Student: The target is a short chain dehydrogenase from Kingella potus, and the starting design is a 94-residue minibinder. How does it sit?

Target: MLVIIGGSGMLFAASQTLTEHSQTQVLLCGRQQARYQAILTAFEHAEFFPFDFSQAKSYAALAEKLNQQTQPISLLAWIHSPYYPHLLKLLDEIKPLLKKAYLVKGTSSNPLPQALMNDFPLTVIQLGKHTSENRWLTHQEISQQVLEAVAGKQAV

Starting design: GELSLAELRDYMLDFAEHMLAEMRANPNGMTKGNEYDIMDELEDLAEDLKDLRASGSASAGEIAELRAEFQSLMRMAESSGIDMAKVRAMMASQ

Computed backbone of the complex, before any changes:
């Protein structure tokens, strides 16, 4: 199972591509199903899960859902830095099933909790400015970096 | 006077949209390394406020919840070095 958190905004193109190419069920997590509707309509193996990354109870409910699985779990998440402790608790509660996690990091100044770096199969995708221009990345460029990191290529 | 609930909703939406526009236009002018998190939260907040406006909703509970999120986000933005006075000036120049 592939679980995507924070995939309905800047990462929407990545969510769509990952869902299209997934050989397993995809769980699209967010506050509003409507924001994922194009993906949910296009792919029968996509399912919506209500989730608010600022609320500890959302992580507990997601852990309960995921612990009903018997298959390995891969996670792609963009969770903002104030809520990294909630992510740590989620990963700890699903650890026996966790195959791989990718964390999109939208901050260069806020360190991750040491346990996230050390105790889980976690890859950090650090967002930055465009490599050759003085500008922010577009939503499409952010999604492309994520897709390349998940495929094992270097981000551009 | 005091803002009505609908006026407060619309003020927060205006603020969020102007802040997004400024952050997008000035990659070196307002930010200290957490700009993507702030922009992503601003986009989420703006979408929530637009949804409430479209539904015609102005319930005190819903607005109070989004106001708390707005205030928390503004404190985070300011502590991260975003020039809040510049954002307010842009709003005033409408």
């Amino acid at each position: 199972m592939l679980v995507i958190i924070g995939g309905s905004g800047m990462l929407f193109a990545a969510s769509q591509t990952l869902t299209e190419h997934s050989q397993t069920q995809v769980l699209l997590c967010g506050r509003q199903q409507a924001r994922y509707q194009a993906i949910l309509t296009a792919f029968e193996h996509a399912e919506f899960f209500p989730f608010d990354f600022s609320q500890a109870k959302s992580y507990a409910a997601l852990a309960e859902k995921l612990n009903q699985q018997t298959q390995p779990i891969s996670l792609l998440a963009w969770i903002h830095s104030p809520y990294y402790p909630h992510l740590l608790k989620l990963l700890d509660e699903i650890k026996p099933l966790l195959k791989k996690a990718y964390l999109v990091k939208g901050t260069s100044s806020n360190p991750l909790p040491q346990a996230l770096m050390n105790d889980f199969p976690l890859t950090v995708i650090q967002l930055g400015k465009h490599t050759s221009e003085n500008r922010w990345l577009t939503h499409q460029e952010i999604s492309q970096q994520v897709l390349e990191a998940v495929a094992g290529k270097q981000a551009v | 006077g005091e803002l009505s609930l609908a006026e407060l909703r619309d003020y927060m939406l205006d603020f969020a949209e102007h802040m997004l526009a400024e952050m997008r236009a000035n990659p070196n002018g307002m930010t200290k390394g957490n700009e993507y998190d702030i922009m992503d939260e601003l986009e989420d907040l703006a979408e929530d406020l637009k949804d409430l406006r479209a539904s015609g909703s102005a319930s005190a509970g819903e607005i109070a919840e989004l106001r708390a999120e707005f205030q928390s986000l503004m404190r985070m933005a300011e502590s991260s070095g975003i020039d809040m006075a510049k954002v307010r000036a842009m709003m005033a120049s409408q």

Tutor: The structures and outcomes here all come from a prediction model, so real binding may differ. The binder lays its second helix along the target. Its Tyr36 nestles among the target's Trp78, Leu127, Trp136 and Ile142, its Asp37 and Asp40 meet Trp78 and His80, and acidic residues farther along pair with Arg31 and Arg35. The binder loop before this helix touches the target's Ser108, Lys129 and Asn134. Each mutant is compared with the reference, the best design so far.

Student: What happens with tyrosine 36 to glutamate plus aspartate 37 to glutamine?

Tutor: The mutant is far inferior by the score and has no reliable pose. In the reference, Tyr36 fills a largely hydrophobic pocket and hydrogen-bonds to the backbone of the target's Gly128 and Leu137, while Asp37 bonds to Trp78 and the backbone of Ser81 and Gly106. Burying a charge in place of the ring is probably costly, but either mutation could be responsible.

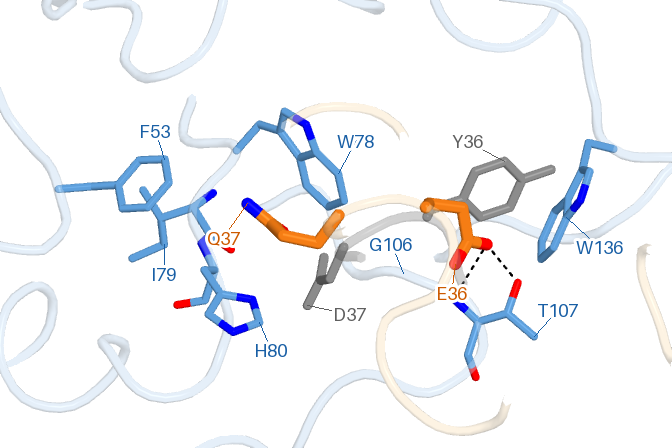
Tyrosine 36 to glutamate and aspartate 37 to glutamine, with old side chains gray, new ones orange, and target residues including Trp78, His80 and Trp136 blue. In every panel, a dashed line is a polar contact in that particular model; the text follows the consensus of the predictions, so the two can differ.

Student: And aspartate 40 to serine?

Tutor: The score is about level, so the reference stays. Serine still rests against the target's Met10 and Trp78 but gives up aspartate's packing and hydrogen bond with His80. That contact seems dispensable when the replacement is small and polar.

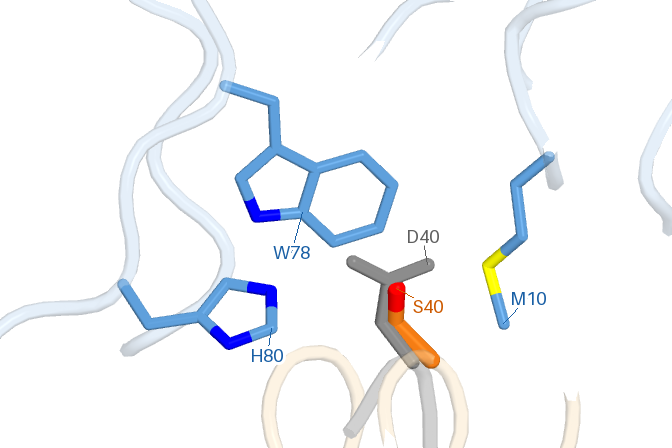
Aspartate 40 to serine, beside the target's Met10, Trp78 and His80.

Student: What about arginine 24 to serine?

Tutor: Predicted binding is much weaker, and the model cannot place the binder confidently. Arg24, in the first helix, only grazes the target's Trp136, so the contacts don't explain this. It might support the binder's own fold.

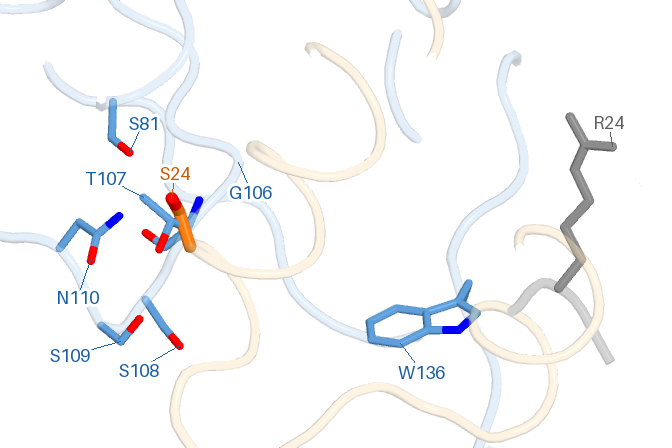
Arginine 24 to serine, overlaid on the reference pose with the target's Ser108 and Trp136.

Student: Suppose we combine proline 27 to phenylalanine with tyrosine 36 to lysine.

Tutor: That mutant is far inferior by the score, with no dependable pose. Pro27 normally lies against the target's Asn134, Arg135 and Trp136, its backbone bonded to Lys129. Phenylalanine could disturb that loop, and lysine brings a charge to the tyrosine's pocket. Their effects can't be separated.

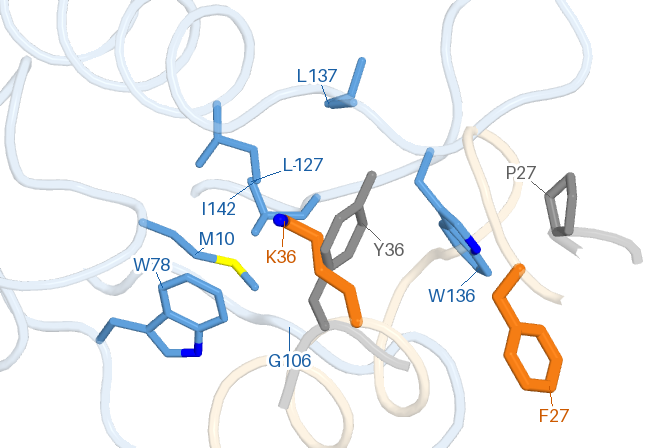
Proline 27 to phenylalanine and tyrosine 36 to lysine, overlaid on the reference pose with the target's Trp78, Leu127 and Trp136.

Student: How does aspartate 37 to leucine fare?

Tutor: It is predicted to bind much more weakly, and its placement is uncertain. Leucine has a similar branched shape, but its side chain cannot accept hydrogen bonds from the target's Trp78 or the backbone around Ser81. It probably leaves those polar groups covered and without partners.

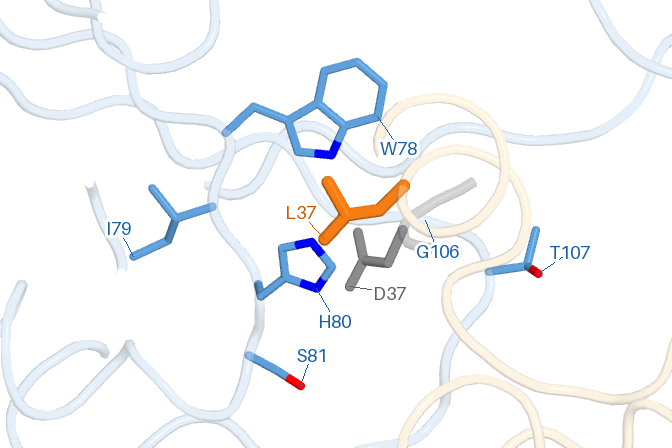
Aspartate 37 to leucine, near the target's Trp78, His80, Ser81 and Gly106.

Student: What does glycine 33 to phenylalanine do?

Tutor: The result is far inferior by the score, and no clear pose emerges. The backbone of Gly33, in the binder's loop, hydrogen-bonds to the target's Ser108. Such a close approach may depend on glycine's tiny size or its ability to make unusual turns, and phenylalanine offers neither.

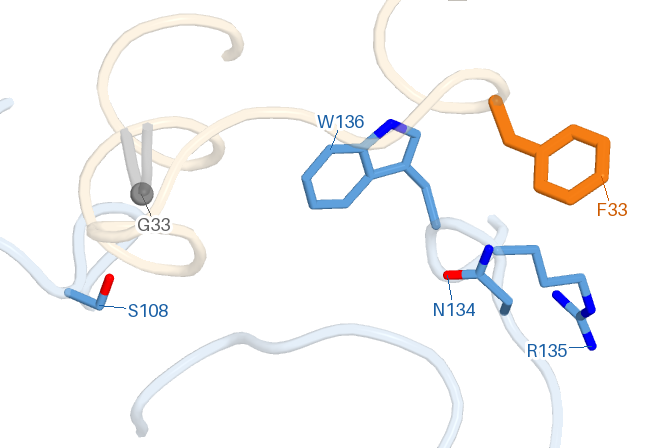
Glycine 33 to phenylalanine, overlaid on the reference pose with the target's Ser108 and Trp136.

Student: And aspartate 40 to tyrosine?

Tutor: Predicted binding weakens greatly, with no trustworthy pose. Since serine is tolerated, losing aspartate's bond to the target's His80 is unlikely to be the whole cause. More likely, the ring is too large for the space beside Met10 and Trp78.

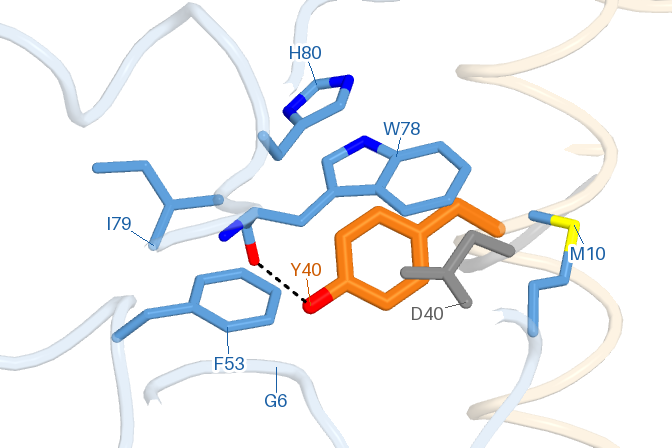
Aspartate 40 to tyrosine, among the target's Met10, Phe53, Trp78 and His80.

Student: What about glutamate 69 to arginine?

Tutor: This mutant is superior by the score and becomes the reference. Glu69, in the third helix, has no steady contact with the target, whereas Arg69 lies against the target's Arg31. Like charges should repel, so that contact is no obvious explanation, although arginines can stack.

The surroundings shift too. The target's Arg31 trades its salt bridge with the binder's Asp48 for one with Glu41, which leaves His80. The binder's Asn34 gains hydrogen bonds to Ser81 and Thr107, while Gly33 loses its bond to the Ser108 backbone. The benefit may come from this rearrangement.

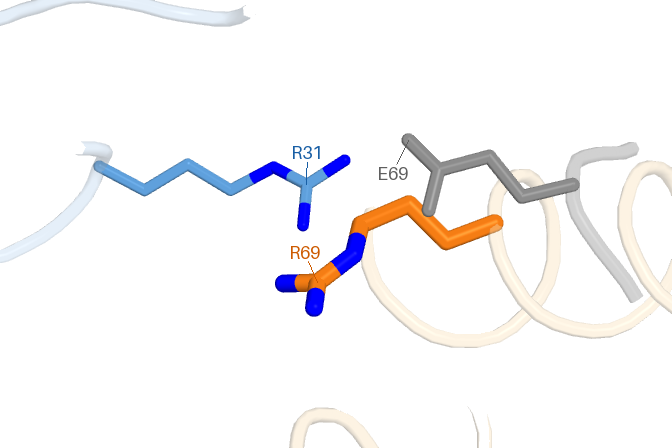
Glutamate 69 to arginine, beside the target's Arg31.

Student: How about proline 27 to aspartate with glutamate 47 to aspartate?

Tutor: Together they are predicted to bind much more weakly. Asp47 keeps the salt bridge to the target's Arg35 and adds a hydrogen bond through its backbone. Asp27, however, loses the proline's contacts with Lys129, Asn134, Arg135 and Trp136, and the binder's Asn28 lets go of Asn134. That points toward a loosened loop, though neither mutation is tested alone.

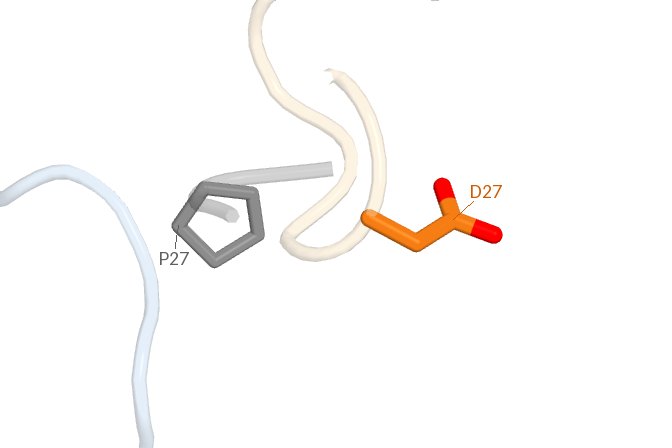
Proline 27 to aspartate, with the old binder overlaid on the new pose and no target residue near enough to show.

Student: And tyrosine 36 to glutamine with arginine 69 to serine?

Tutor: By the score it is far inferior, and the pose is unresolved. Glutamine is uncharged but lacks the broad ring that meets the target's Trp78 and Trp136, and serine is probably too short to reach Arg31. Either loss could matter.

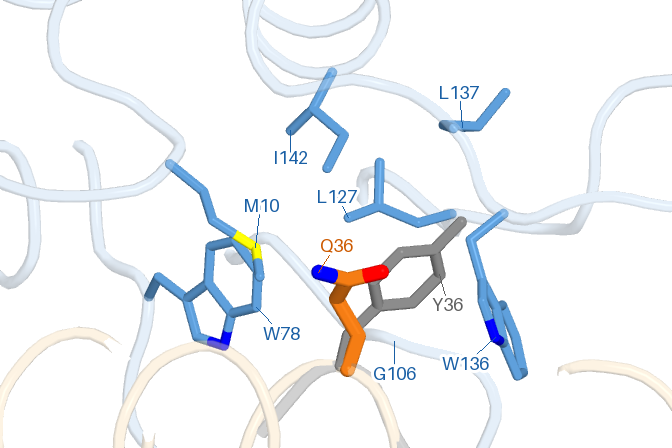
Tyrosine 36 to glutamine, overlaid on the reference pose with the target's Trp78, Leu127, Trp136 and Ile142.

Student: What comes of glutamate 35 to proline plus arginine 69 to leucine?

Tutor: Much weaker binding is predicted, without a settled pose. Glu35 leans on the target's Trp136 near the start of the second helix, where proline would restrict the backbone and remove its amide hydrogen. Leucine also replaces the arginine that meets the target's Arg31, so the blame can't be assigned.

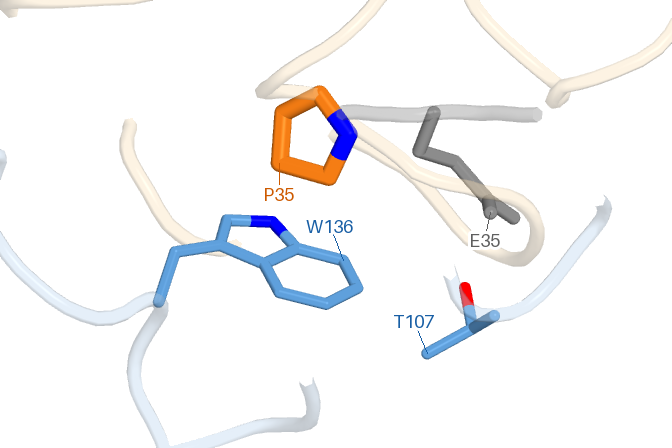
Glutamate 35 to proline, near the target's Thr107 and Trp136.

Student: What about glutamate 47 to leucine?

Tutor: It is predicted to bind more tightly, and it carries forward alongside Arg69 as the reference. The salt bridge to the target's Arg35 goes, but leucine still lies against that arginine and hydrogen-bonds to it through the backbone. Exposed salt bridges often contribute little, and leucine suits both a helix and arginine's hydrocarbon stem.

The binder's loop also resettles, which may contribute. Asn26, Lys32 and Gly33 gain backbone bonds to the target's Trp136, Ser109 and Ser108, respectively, while Pro27 and Asn28 lose some contacts.

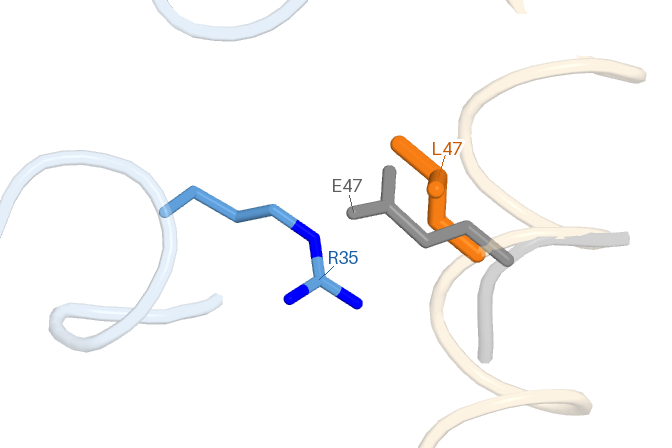
Glutamate 47 to leucine, beside the target's Arg35.

Student: And aspartate 40 to isoleucine?

Tutor: This one is far inferior by the score and lacks a convincing pose. The target's Met10 and Trp78 might seem to invite a hydrophobic group, but isoleucine branches close to the backbone and cannot hydrogen-bond to His80. It may crowd a site that serine fits.

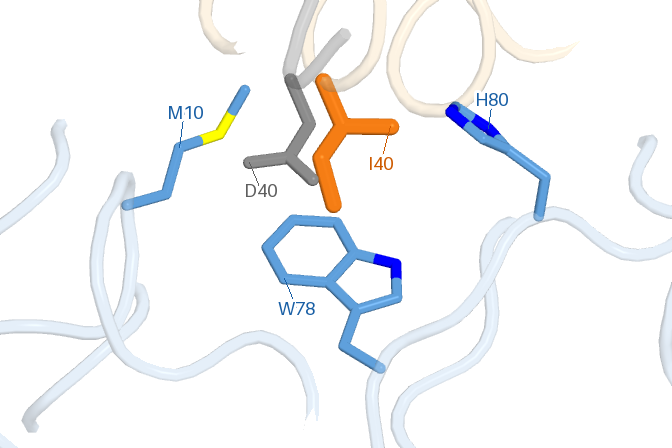
Aspartate 40 to isoleucine, beside the target's Met10, Trp78 and His80.

Student: How does arginine 69 to phenylalanine do?

Tutor: The model predicts much weaker binding. Phe69 makes no lasting contact with the target, so the packing on Arg31 is gone. Elsewhere, the binder's Asn26, Lys32 and Asn34 lose hydrogen bonds, while its Glu35 gains bonds to the target's Thr107. Arginine is evidently preferred here, but the contacts hardly explain so large a drop.

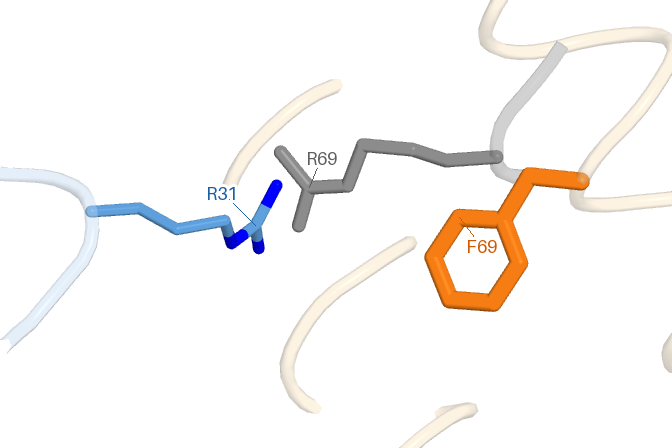
Arginine 69 to phenylalanine, with the target's Arg31.

Student: What about aspartate 40 to leucine?

Tutor: It is far inferior by the score, with no firm placement. Leucine branches farther out than isoleucine, so branch position alone can't be the trouble. The pocket at the target's Met10, Trp78 and His80 seems to take small polar side chains and reject larger, more hydrophobic ones.

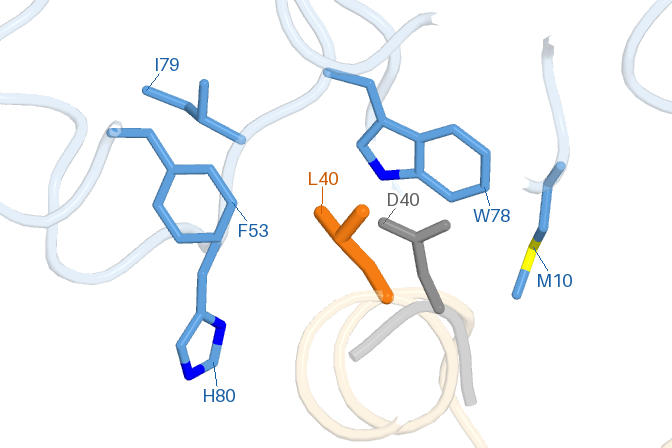
Aspartate 40 to leucine, among the target's Met10, Phe53, Trp78 and His80.

Student: And aspartate 37 to leucine on the present reference?

Tutor: Predicted binding is again much weaker, and the pose is uncertain. In this reference Asp37 bonds to the target's Trp78 and the Ser81 backbone. The same result in a different background strengthens the case that this position needs hydrogen-bond acceptors.

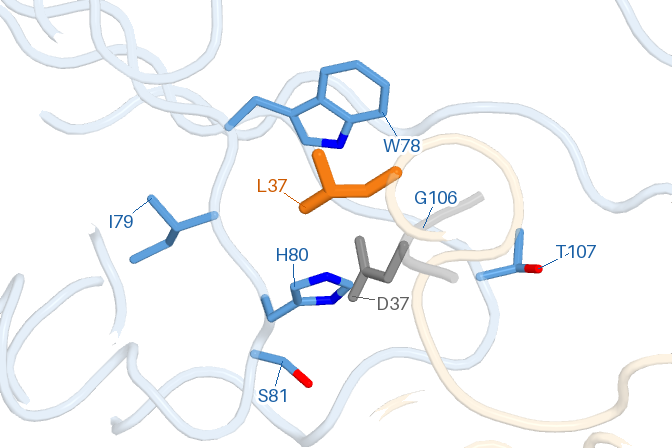
Aspartate 37 to leucine, near the target's Trp78, His80 and Ser81.

Student: What happens with asparagine 28 to aspartate plus methionine 90 to arginine?

Tutor: The pair is superior by the score, and both join the reference. Asn28 only brushes the target's Lys129 and Asn134 by this stage, whereas Asp28 forms a salt bridge with the lysine and a hydrogen bond with the asparagine. The binder's Pro27 settles back onto Arg135 and Trp136, and its Asp48 regains Arg31, though its Arg69 stops packing there.

Position 90, in the fourth helix, has no steady target contact before or after. The new charge pair is thus the likelier cause, but no mutant isolates it.

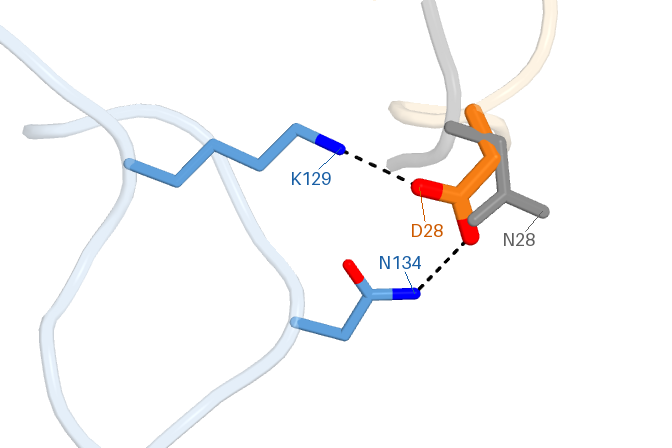
Asparagine 28 to aspartate, beside the target's Lys129 and Asn134.

Student: And aspartate 37 to glutamate?

Tutor: Predicted binding is essentially unchanged, so aspartate stays. Glutamate keeps the contact with the target's His80 and the hydrogen bonds to Ser81. It also touches Trp78, which the binder's Tyr36 now leaves. The extra length seems acceptable when the carboxylate is preserved.

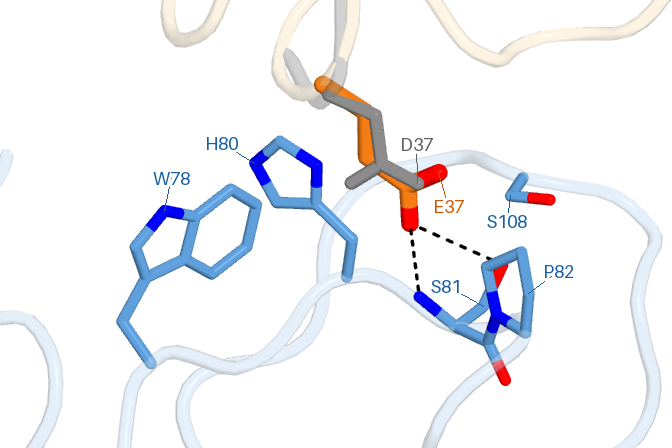
Aspartate 37 to glutamate, near the target's Trp78, His80 and Ser81.

Student: Which design is best overall?

Tutor: The one carrying glutamate 69 to arginine, glutamate 47 to leucine, asparagine 28 to aspartate and methionine 90 to arginine. It is far superior to the start by the score, and its interface is modelled with confidence.

Final design: GELSLAELRDYMLDFAEHMLAEMRANPDGMTKGNEYDIMDELEDLALDLKDLRASGSASAGEIAELRARFQSLMRMAESSGIDMAKVRARMASQ

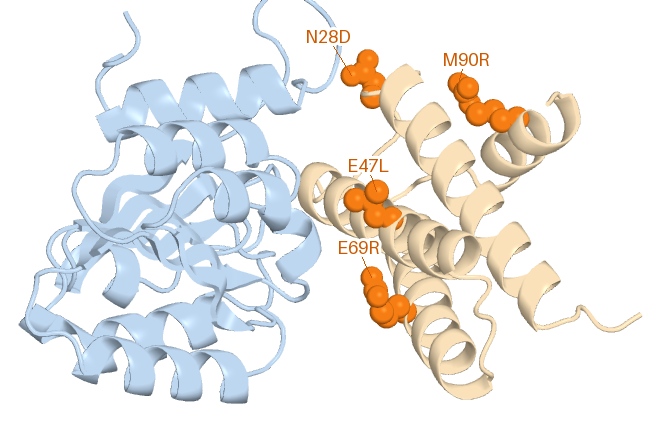
The whole final complex, with the target pale blue, the binder pale orange and the side chains that differ from the start as orange spheres.

Student: So what does this target want from a binder?

Tutor: The predictions favor keeping the binder's Tyr36 in the pocket formed by the target's Trp78, Leu127, Trp136 and Ile142, although it is only ever mutated alongside another residue. Next to it, they favor aspartate or glutamate at binder position 37, facing Ser81, and a small polar residue at 40, facing Met10 and Trp78.

In the binder's loop they favor Gly33 against the target's Ser108 and, less certainly, Pro27 against Trp136 and Asp28 opposite Lys129. Farther along, leucine at 47 suits the target's Arg35, while the binder's Asp44, Asp48 and Asp51 supply the salt bridges to the patch formed by Arg31 and Arg35. The binder's Arg24 and Arg69 are also worth keeping, for reasons the contacts leave unclear.

The predictions argue against bulk at 33, leucine at 37, large hydrophobic side chains at 40 and phenylalanine at 69.